Substitutions in a minibinder against SlyA

The starting design is an 81-residue helical minibinder, modelled against the transcriptional regulator SlyA from Planctomycetaceae. All structures and binding effects here come from computation, with nothing measured.

Target sequence: MSEEKSEHGICYWLAVTSHALRKVFDAELSGEGITLRQFEVLAWLTNEGEMSQNALAEMMNLEPGTLAGILCRMERDGWLERRCCSDDRRRKLLQPTEFARTEWDRLSSICDRVRGIATAGISEEELEVFRDVCDRVRNNLQEAGNEESSPIEIATPRKAVVA

Starting binder sequence: SSSKKYKEAKKYLNEELDEVSSGEEIIEAFRKTFKKFGLTEEEVEKLLRDLFVDPEEYEDFIKNNKKDLEELFKEVEEFNQ

The two are predicted to dock like this:
């Protein structure tokens, strides 16, 4: 049933790999005053346009409160701003600040470099298999927890989404 | 059970934070949540830690909202005694 119980299972491999990636991205971005999570927020907004906080949480597959915590620091530090929706003043749309927009190409280049290091010697075919396996694991877990499909399934990380 | 109560409180908190993210707004959501579910100081602290994926974000929030958080926990203490 599960061959991953031998030495180390899938949970272990995902956790240590995610931790390693986060550490390197955060170290490379620290001189820019931004974390990987915060960069991911900017990436979604830059590539998909302004959106509500709720929509962004769905795109990033984050609990609303988790995203609220990330955004709190970003707004304080001048990376994001909100504008009221003209149709509903209680509905606010997030967008990058002018500062964030001017920094985007440089931040993007840093992240491209880290991705290059992280995937060095790994073929595109191998990365496609890895992505497929991760998608299937995620889908199995969603079905086991409940029968509702995730609307984010088609938003599988692509060129527009960091790391 | 306390596990079910905690899950319901966390779900309610997440709904309260759906469209807000300032430090003041987040703390107000915690205030509403602890009163609605009768949460103890320990449960509120656990919710606060669970809100942040990254420990650095937790520490940053604590540092930058210290006064408001002290007021919140004082209110929680008074509510429970």
């Amino acid at each position: 049933m599960s061959e991953e119980k031998s030495e180390h299972g899938i949970c272990y491999w995902l956790a240590v790999t995610s931790h390693a990636l986060r550490k390197v991205f955060d170290a490379e971005l620290s001189g820019e005053g931004i974390t990987l999570r915060q960069f991911e927020v900017l990436a979604w907004l830059t590539n998909e346009g302004e959106m509500s906080q709720n929509a962004l949480a769905e795109m990033m597959n984050l609990e609303p409160g988790t995203l609220a915590g990330i955004l709190c620091r970003m707004e304080r530090d001048g990376w994001l701003e909100r504008r009221c929706c003209s149709d509903d003043r209680r509905r606010k749309l997030l967008q990058p600040t002018e500062f964030a927009r001017t920094e985007w190409d440089r931040l993007s280049s840093i992240c491209d470099r880290v991705r290059g290091i992280a995937t060095a010697g790994i073929s595109e075919e191998e990365l496609e298999v890895f992505r497929d396996v991760c998608d299937r694991v995620r889908n199995n877990l969603q079905e086991a927890g409940n029968e509702e499909s995730s609307p984010i399934e088609i938003a599988t990380p692509r060129k527009a989404v960091v790391a | 059970s306390s596990s079910k109560k905690y899950k319901e409180a966390k779900k309610y908190l997440n709904e309260e934070l759906d469209e807000v993210s300032s430090g003041e707004e987040i703390i107000e959501a915690f205030r509403k949540t602890f009163k609605k579910f009768g949460l103890t100081e320990e449960e509120v602290e656990k919710l606060l830690r669970d809100l942040f994926v990254d420990p650095e974000e937790y520490e940053d929030f604590i540092k930058n909202n210290k006064k408001d958080l002290e007021e919140l926990f004082k209110e929680v203490e008074e509510f429970n005694q």

The binder lies along the target helix running from Pro64 to Arg76. Binder Asn14 and Leu17, in helix 1, sit near its beginning, and the following loop reaches target Gln53, Asn54, Glu75 and Arg82. Binder Ile26 and Phe61 rest against target Cys72, while binder Leu51, Phe52 and Val53 cover target Gly65, Gly69 and Thr66 respectively. In binder helix 4, Glu57 touches target Ile70 and Asp60 forms a salt bridge with target Arg76.

Each variant carries substitutions in the binder and is compared with its parent, the best design up to that point.

1. Is asparagine 64 to glutamate predicted to strengthen or weaken binding? It is predicted to weaken it greatly. In the parent, this helix 4 residue only grazes target Arg76. An acid might seem a natural partner for arginine, yet the variant cannot be placed reliably on the target. So light a contact does not explain the loss.

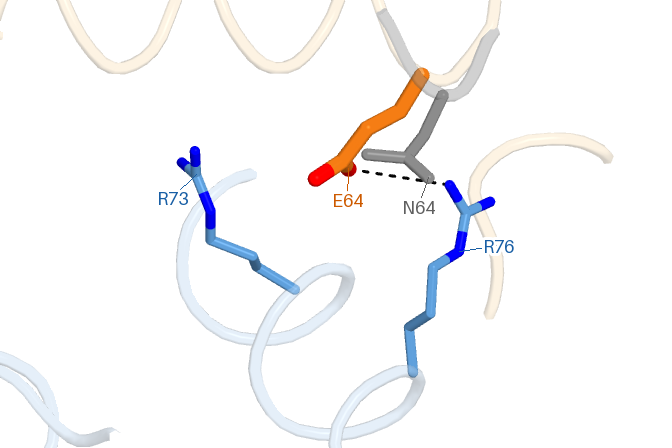
Asparagine 64 to glutamate near target Arg73 and Arg76, with the old side chain gray, the new one orange and target residues blue. These views use one predicted model apiece and draw its polar contacts as dashes; only those that persist from model to model count as bonds in the text.

2. With phenylalanine 52 to leucine, glutamate 57 to glutamine and asparagine 64 to phenylalanine, would the variant bind more weakly or more strongly? More weakly, the prediction says, and its position becomes uncertain. The loop residue Phe52 lies on target Gly69, where the absence of a side chain leaves room for a flat ring. Leucine may cover that spot less well, but the lost charge at 57 or added bulk at 64 could also be responsible.

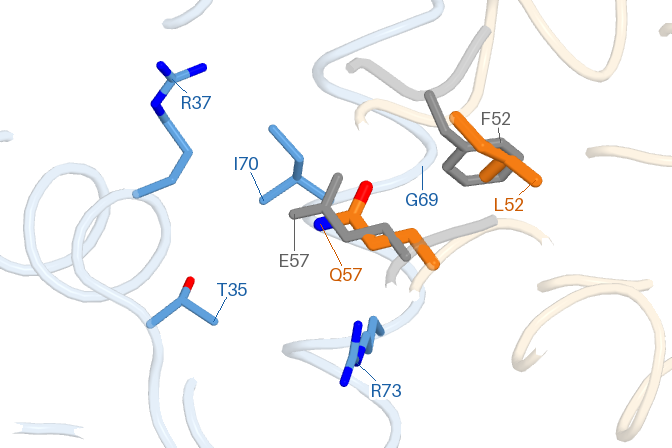
Glutamate 57 to glutamine and phenylalanine 52 to leucine, with target Arg37, Gly69, Ile70 and Arg73.

3. Do serine 22 to lysine, leucine 51 to lysine and glutamate 57 to glutamine improve predicted binding? No, it falls sharply, and no dependable binding arrangement emerges. The parent's Ser22 brushes target Cys72, and Leu51, in helix 3, lies against target Gly65. Together the substitutions make the binder more positive, which may suit this arginine-rich site poorly, though their effects cannot be separated.

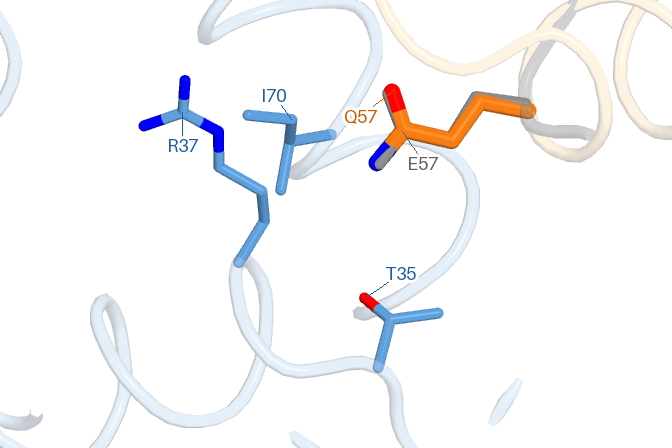
Glutamate 57 to glutamine, overlaid on the parent's pose, with target Thr35, Arg37 and Ile70.

4. Is predicted binding gained or reduced with valine 53 to glutamate? It is gained, by a wide margin. Valine in this loop touches only target Thr66. Glutamate keeps that contact and reaches target Arg37, lying against it and forming a salt bridge, which probably drives the gain. Elsewhere, binder Asn14 gains a hydrogen bond to target Glu63, and binder Glu19 meets target Asn54 and hydrogen-bonds to the backbone of target Gln53. This variant becomes the parent.

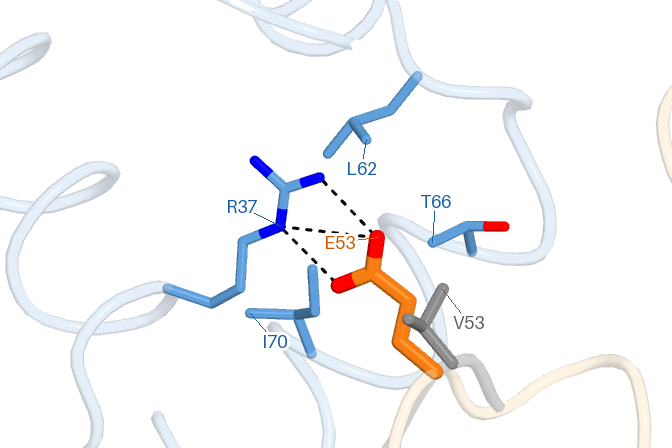
Valine 53 to glutamate, with target Arg37, Leu62, Thr66 and Ile70.

5. How does aspartate 60 to asparagine compare with the parent in predicted affinity? It falls far short. Asp60 rests on target Arg73 and pairs with target Arg76, whereas the variant has no trustworthy placement. Asparagine has nearly the same shape without the charge, so the charge is probably what matters beside these arginines.

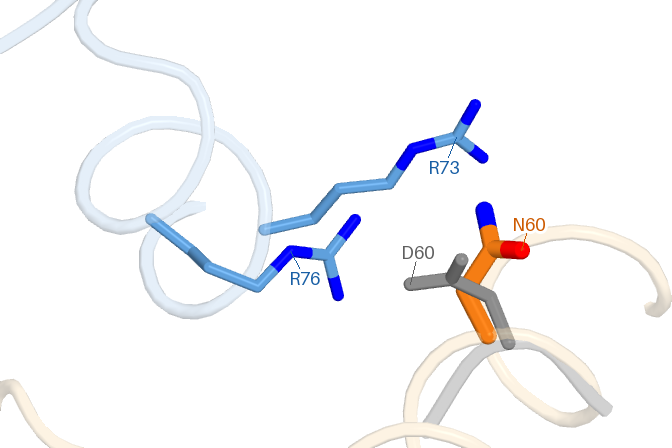
Aspartate 60 to asparagine, overlaid on the parent's pose, with target Arg73 and Arg76.

6. Would serine 22 to tyrosine be expected to bind better or worse? Much worse. Ser22, in the loop just before helix 2, only skims target Cys72 and Glu75. With tyrosine, the model cannot settle on a complex. A large ring may crowd the site or disturb the loop, though the old contacts do not establish either.

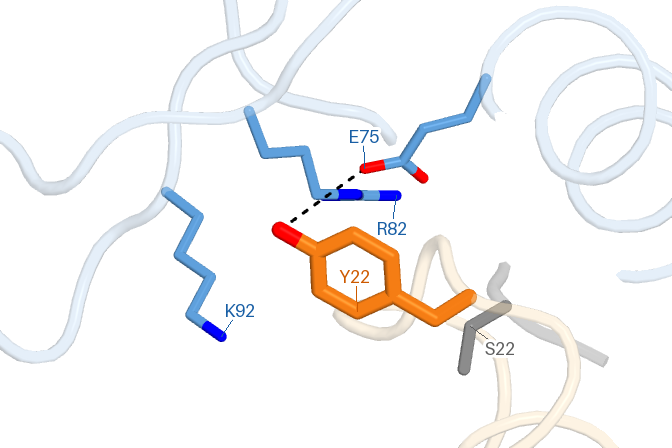
Serine 22 to tyrosine, with target Glu75, Arg82 and Lys92.

7. Is glutamate 57 to alanine predicted to strengthen or weaken binding? It is predicted to weaken it severely. In the current parent, Glu57 forms a salt bridge with target Arg73. Alanine has neither the charge nor the reach for this, which plausibly explains why the variant has no clear seat on the target.

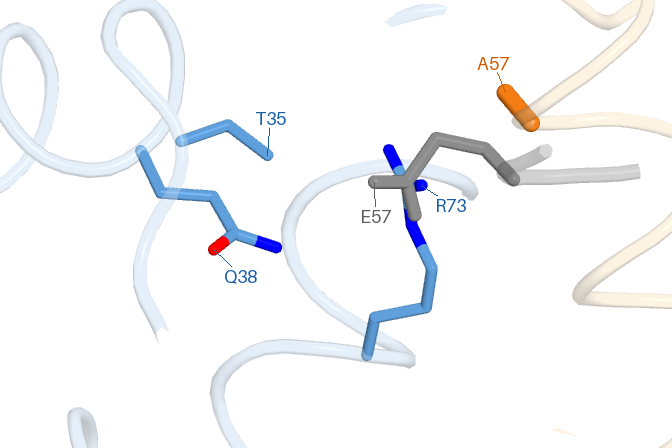
Glutamate 57 to alanine, with target Thr35, Gln38 and Arg73.

8. Would leucine 17 to isoleucine make binding weaker or stronger? Far weaker, according to the model, which loses confidence in the binder's placement. Leu17 fits against target Gly65 and Ala68 while its backbone hydrogen-bonds to target Gln53. Isoleucine is just as large but branches closer to the backbone, so the result suggests that the fit depends on leucine's particular shape.

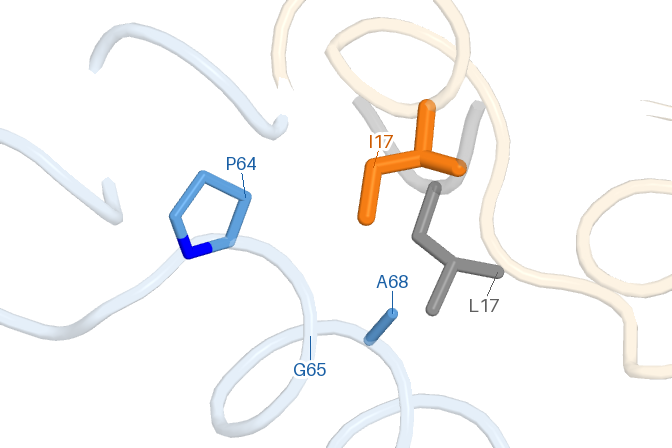
Leucine 17 to isoleucine, with target Pro64, Gly65 and Ala68.

9. Do leucine 17 to alanine, valine 20 to isoleucine and glutamate 53 to arginine improve predicted binding? No, it drops steeply, leaving the complex poorly defined. Alanine removes most of the side chain that covers target Gly65 and Ala68, and arginine reverses the charge facing target Arg37. Binder Val20 bonds to target Gln53 through its backbone, which isoleucine could in principle preserve. This variant alone cannot apportion the loss.

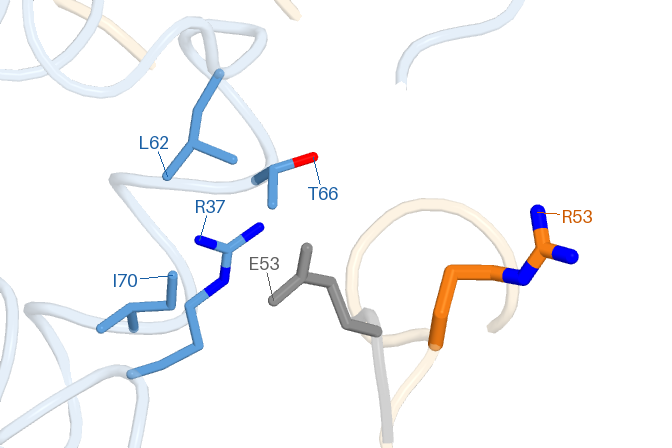
Glutamate 53 to arginine, overlaid on the parent's pose, with target Arg37, Thr66 and Ile70.

10. Is predicted binding gained or reduced with glutamate 53 to arginine alone? It is greatly reduced, again without a reliable placement. The acid that pairs with target Arg37 gives way to a like charge, which probably repels it. This substitution is therefore enough to produce a large loss without the other two from variant 9.

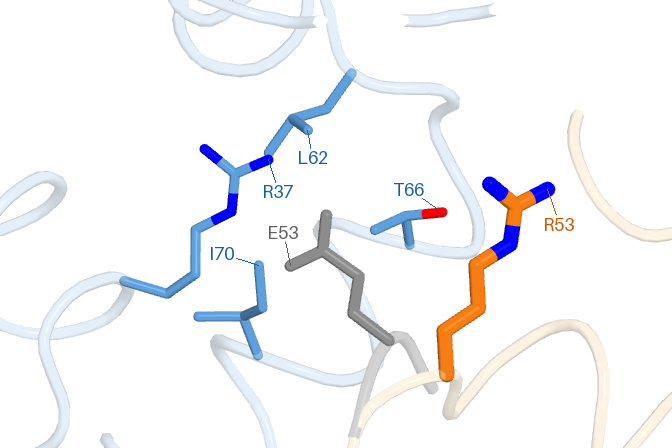
Glutamate 53 to arginine as a single substitution, overlaid on the parent's pose, with target Arg37, Leu62 and Thr66.

11. How does serine 22 to threonine compare with the parent in predicted affinity? It lies well below it, and how it would sit is unclear. Threonine keeps the hydroxyl and adds just a methyl group. Serine's faint contacts with target Cys72 and Glu75 do not account for this. Taken with the tyrosine result, it hints that the loop has little tolerance for anything larger.

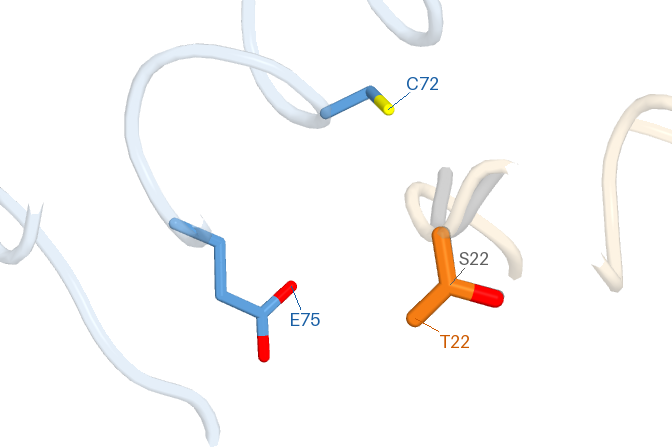
Serine 22 to threonine, with target Cys72 and Glu75.

12. Would isoleucine 26 to tyrosine, phenylalanine 61 to tryptophan and asparagine 64 to histidine be expected to bind better or worse? Far worse, with no convincing complex. In the parent, Ile26 in helix 2 meets target Ala68 and Cys72, Phe61 also meets target Cys72, and Asn64 rests on target Arg76. All the replacements are larger, so they may jointly overfill the space along the target helix.

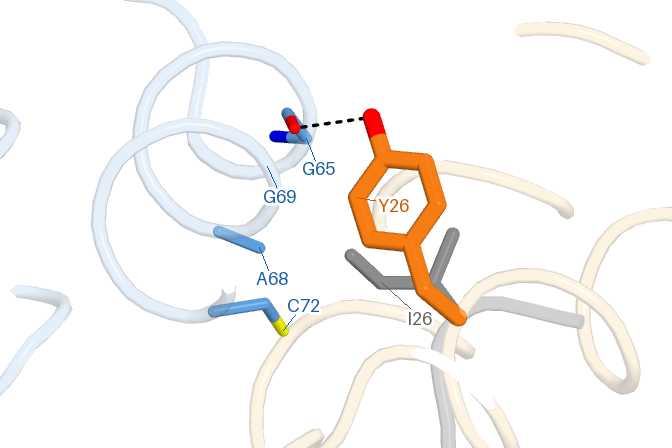
Isoleucine 26 to tyrosine, with target Gly65, Ala68, Gly69 and Cys72.

13. Are asparagine 14 to histidine, leucine 51 to isoleucine and glutamate 57 to lysine predicted to strengthen or weaken binding? They are predicted to weaken it markedly, and the binder's position is left in doubt. The amide of Asn14 lies by target Pro64, and the residue hydrogen-bonds to target Glu63 and the backbone of target Gly65, a geometry histidine may not match. Isoleucine reshapes the contact with target Gly65, and lysine puts positive charge where an acid pairs with target Arg73. Any of these could contribute.

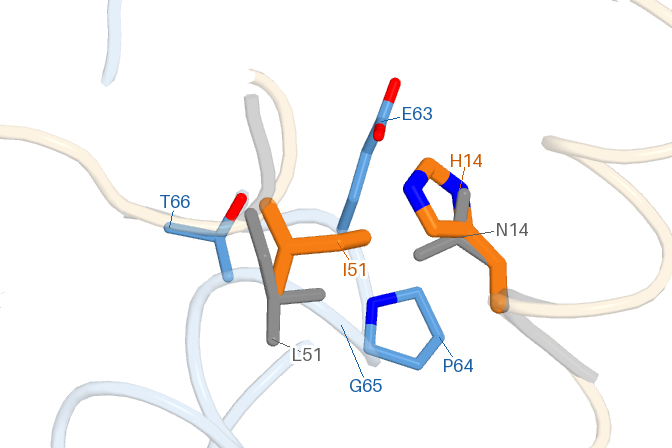
Asparagine 14 to histidine and leucine 51 to isoleucine, overlaid on the parent's pose, with target Glu63, Pro64, Gly65 and Thr66.

14. With asparagine 14 to tyrosine, leucine 51 to glutamine and glutamate 53 to tryptophan, would binding be weaker or stronger? Most likely much weaker, and the model finds no secure fit. Bulky rings replace the binder's polar partners for target Glu63 and Arg37, while a polar amide replaces the leucine on target Gly65. The loss cannot be assigned to any one substitution.

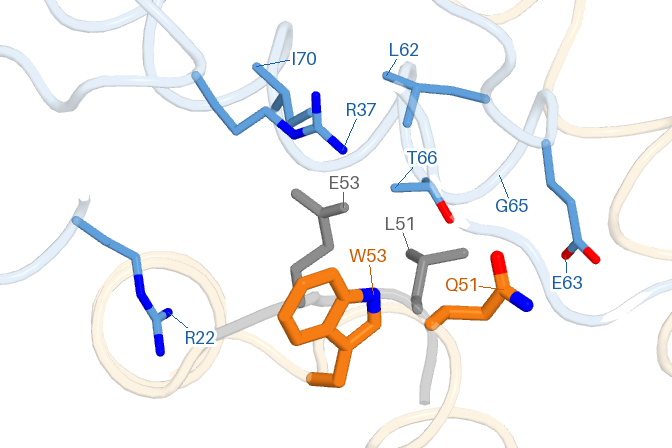
Glutamate 53 to tryptophan and leucine 51 to glutamine, overlaid on the parent's pose, with target Arg37, Glu63, Gly65 and Thr66.

15. Does glutamate 53 to alanine improve predicted binding? No, it is far poorer, and the placement becomes unreliable. Alanine adds neither bulk nor positive charge, but it cannot pair with target Arg37 and offers little to target Thr66. Alongside valine and arginine, it suggests that glutamate makes a real contribution beyond simply fitting.

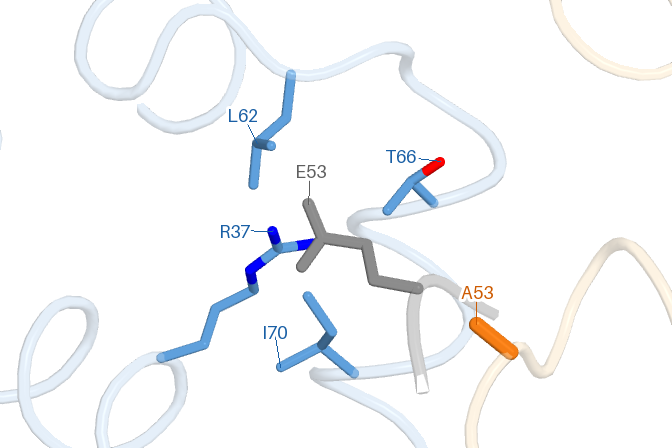
Glutamate 53 to alanine, with target Arg37, Leu62, Thr66 and Ile70.

16. Is predicted binding gained or reduced with aspartate 18 to isoleucine, valine 20 to lysine and glutamate 57 to aspartate? It is gained. In the loop after helix 1, Ile18 gives up aspartate's hydrogen bond to target Asn54 but still lies against that residue and now also meets the nonpolar ring of target Pro64. Lys20 keeps the backbone hydrogen bond to target Gln53, and the shorter Asp57 keeps the salt bridge with target Arg73. The added nonpolar contact may help, but no variant isolates it. All three substitutions pass into the new parent.

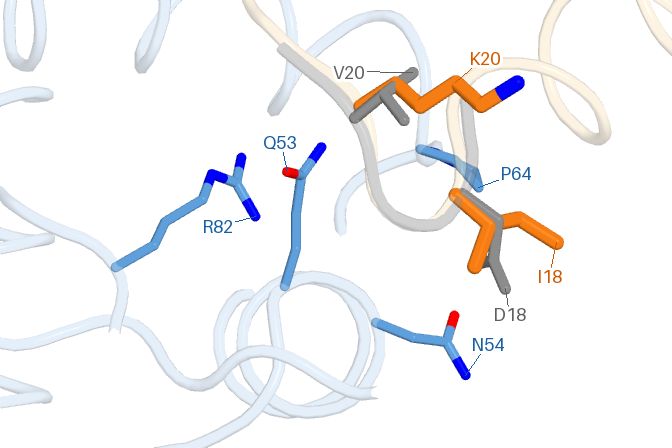
Aspartate 18 to isoleucine and valine 20 to lysine, with target Gln53, Asn54, Pro64 and Arg82.

17. How does a variant with glycine 23 to alanine, asparagine 64 to glutamate and asparagine 65 to aspartate compare in predicted affinity? It matches the parent closely, and the parent is kept. Ala23, in helix 2, keeps glycine's light touch on target Cys72 and also brushes target Arg76. Glu64 settles against that arginine, and Asp65 forms a salt bridge with it where asparagine had no lasting contact. Since binder Asp60 already pairs with target Arg76 in the parent, more acids may add little. The contrast with variant 1 suggests that the effect of Glu64 depends on the surrounding sequence.

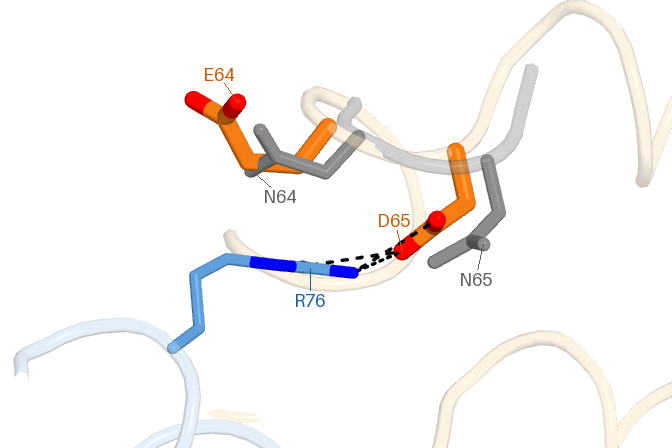
Asparagine 64 to glutamate and asparagine 65 to aspartate, with target Arg76.

18. Would isoleucine 26 to valine, leucine 51 to valine and aspartate 60 to glycine be expected to bind better or worse? Much worse, with no well-defined complex. The valines offer less surface to target Cys72 and Gly65. Glycine removes the salt bridge to target Arg76 and may loosen helix 4. That agrees with variant 5, although the valines may share in the loss.

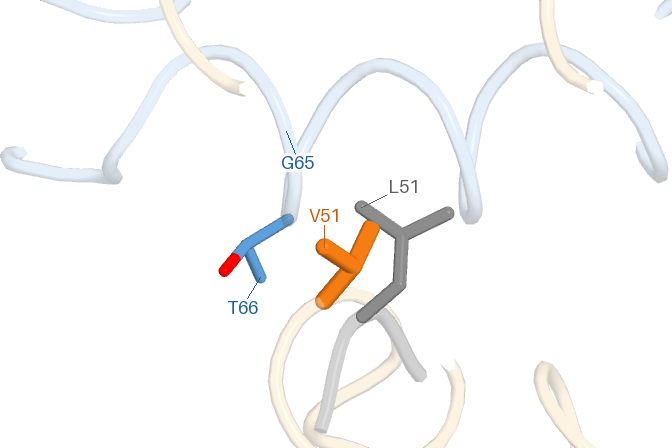
Leucine 51 to valine, with target Gly65 and Thr66.

The best design overall is variant 16, which has a confidently modelled interface and is predicted to bind far better than the start. It carries aspartate 18 to isoleucine, valine 20 to lysine, valine 53 to glutamate and glutamate 57 to aspartate.

Final binder sequence: SSSKKYKEAKKYLNEELIEKSSGEEIIEAFRKTFKKFGLTEEEVEKLLRDLFEDPEDYEDFIKNNKKDLEELFKEVEEFNQ

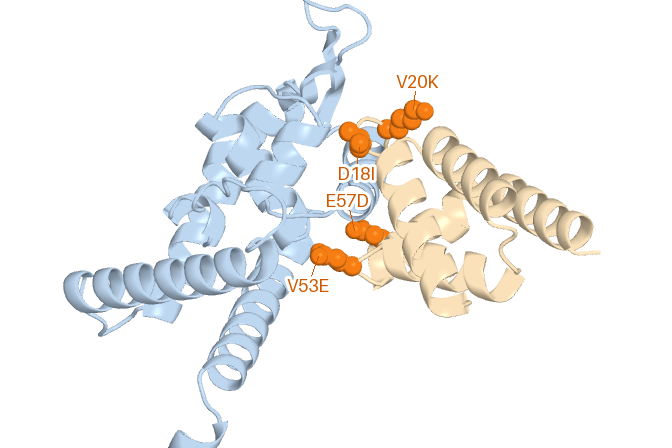
The whole final complex, with the target pale blue, the binder pale orange and side chains that differ from the start as orange spheres.

The predictions favor a binder with acids facing the target's arginines: glutamate at binder position 53 for Arg37, aspartate or glutamate at 57 for Arg73, and aspartate at 60 for Arg76. Removing the charge at any of these positions brings a large predicted loss, while extra acids around target Arg76 bring no net gain in the combination tried.

Along the target helix, the predictions favor closely fitted nonpolar side chains. Binder Leu17 covers target Gly65 and Ala68, and even isoleucine substitutes poorly. Binder Leu51 and Phe52 cover the target's glycines, Ile26 and Phe61 meet target Cys72, and Ile18 reaches target Pro64, though these five are changed only in combinations.

The favored design also keeps its polar anchors: binder Asn14 to target Glu63 and Gly65, binder Glu19 to target Ser52, Gln53 and Asn54, and binder Ser21 to target Glu75 and Arg82. Binder position 20 bonds through its backbone and accepts valine or lysine. The predictions argue against enlarging binder Ser22, reshaping Leu17, or putting neutral or positive side chains in place of the acids that meet the target's arginines.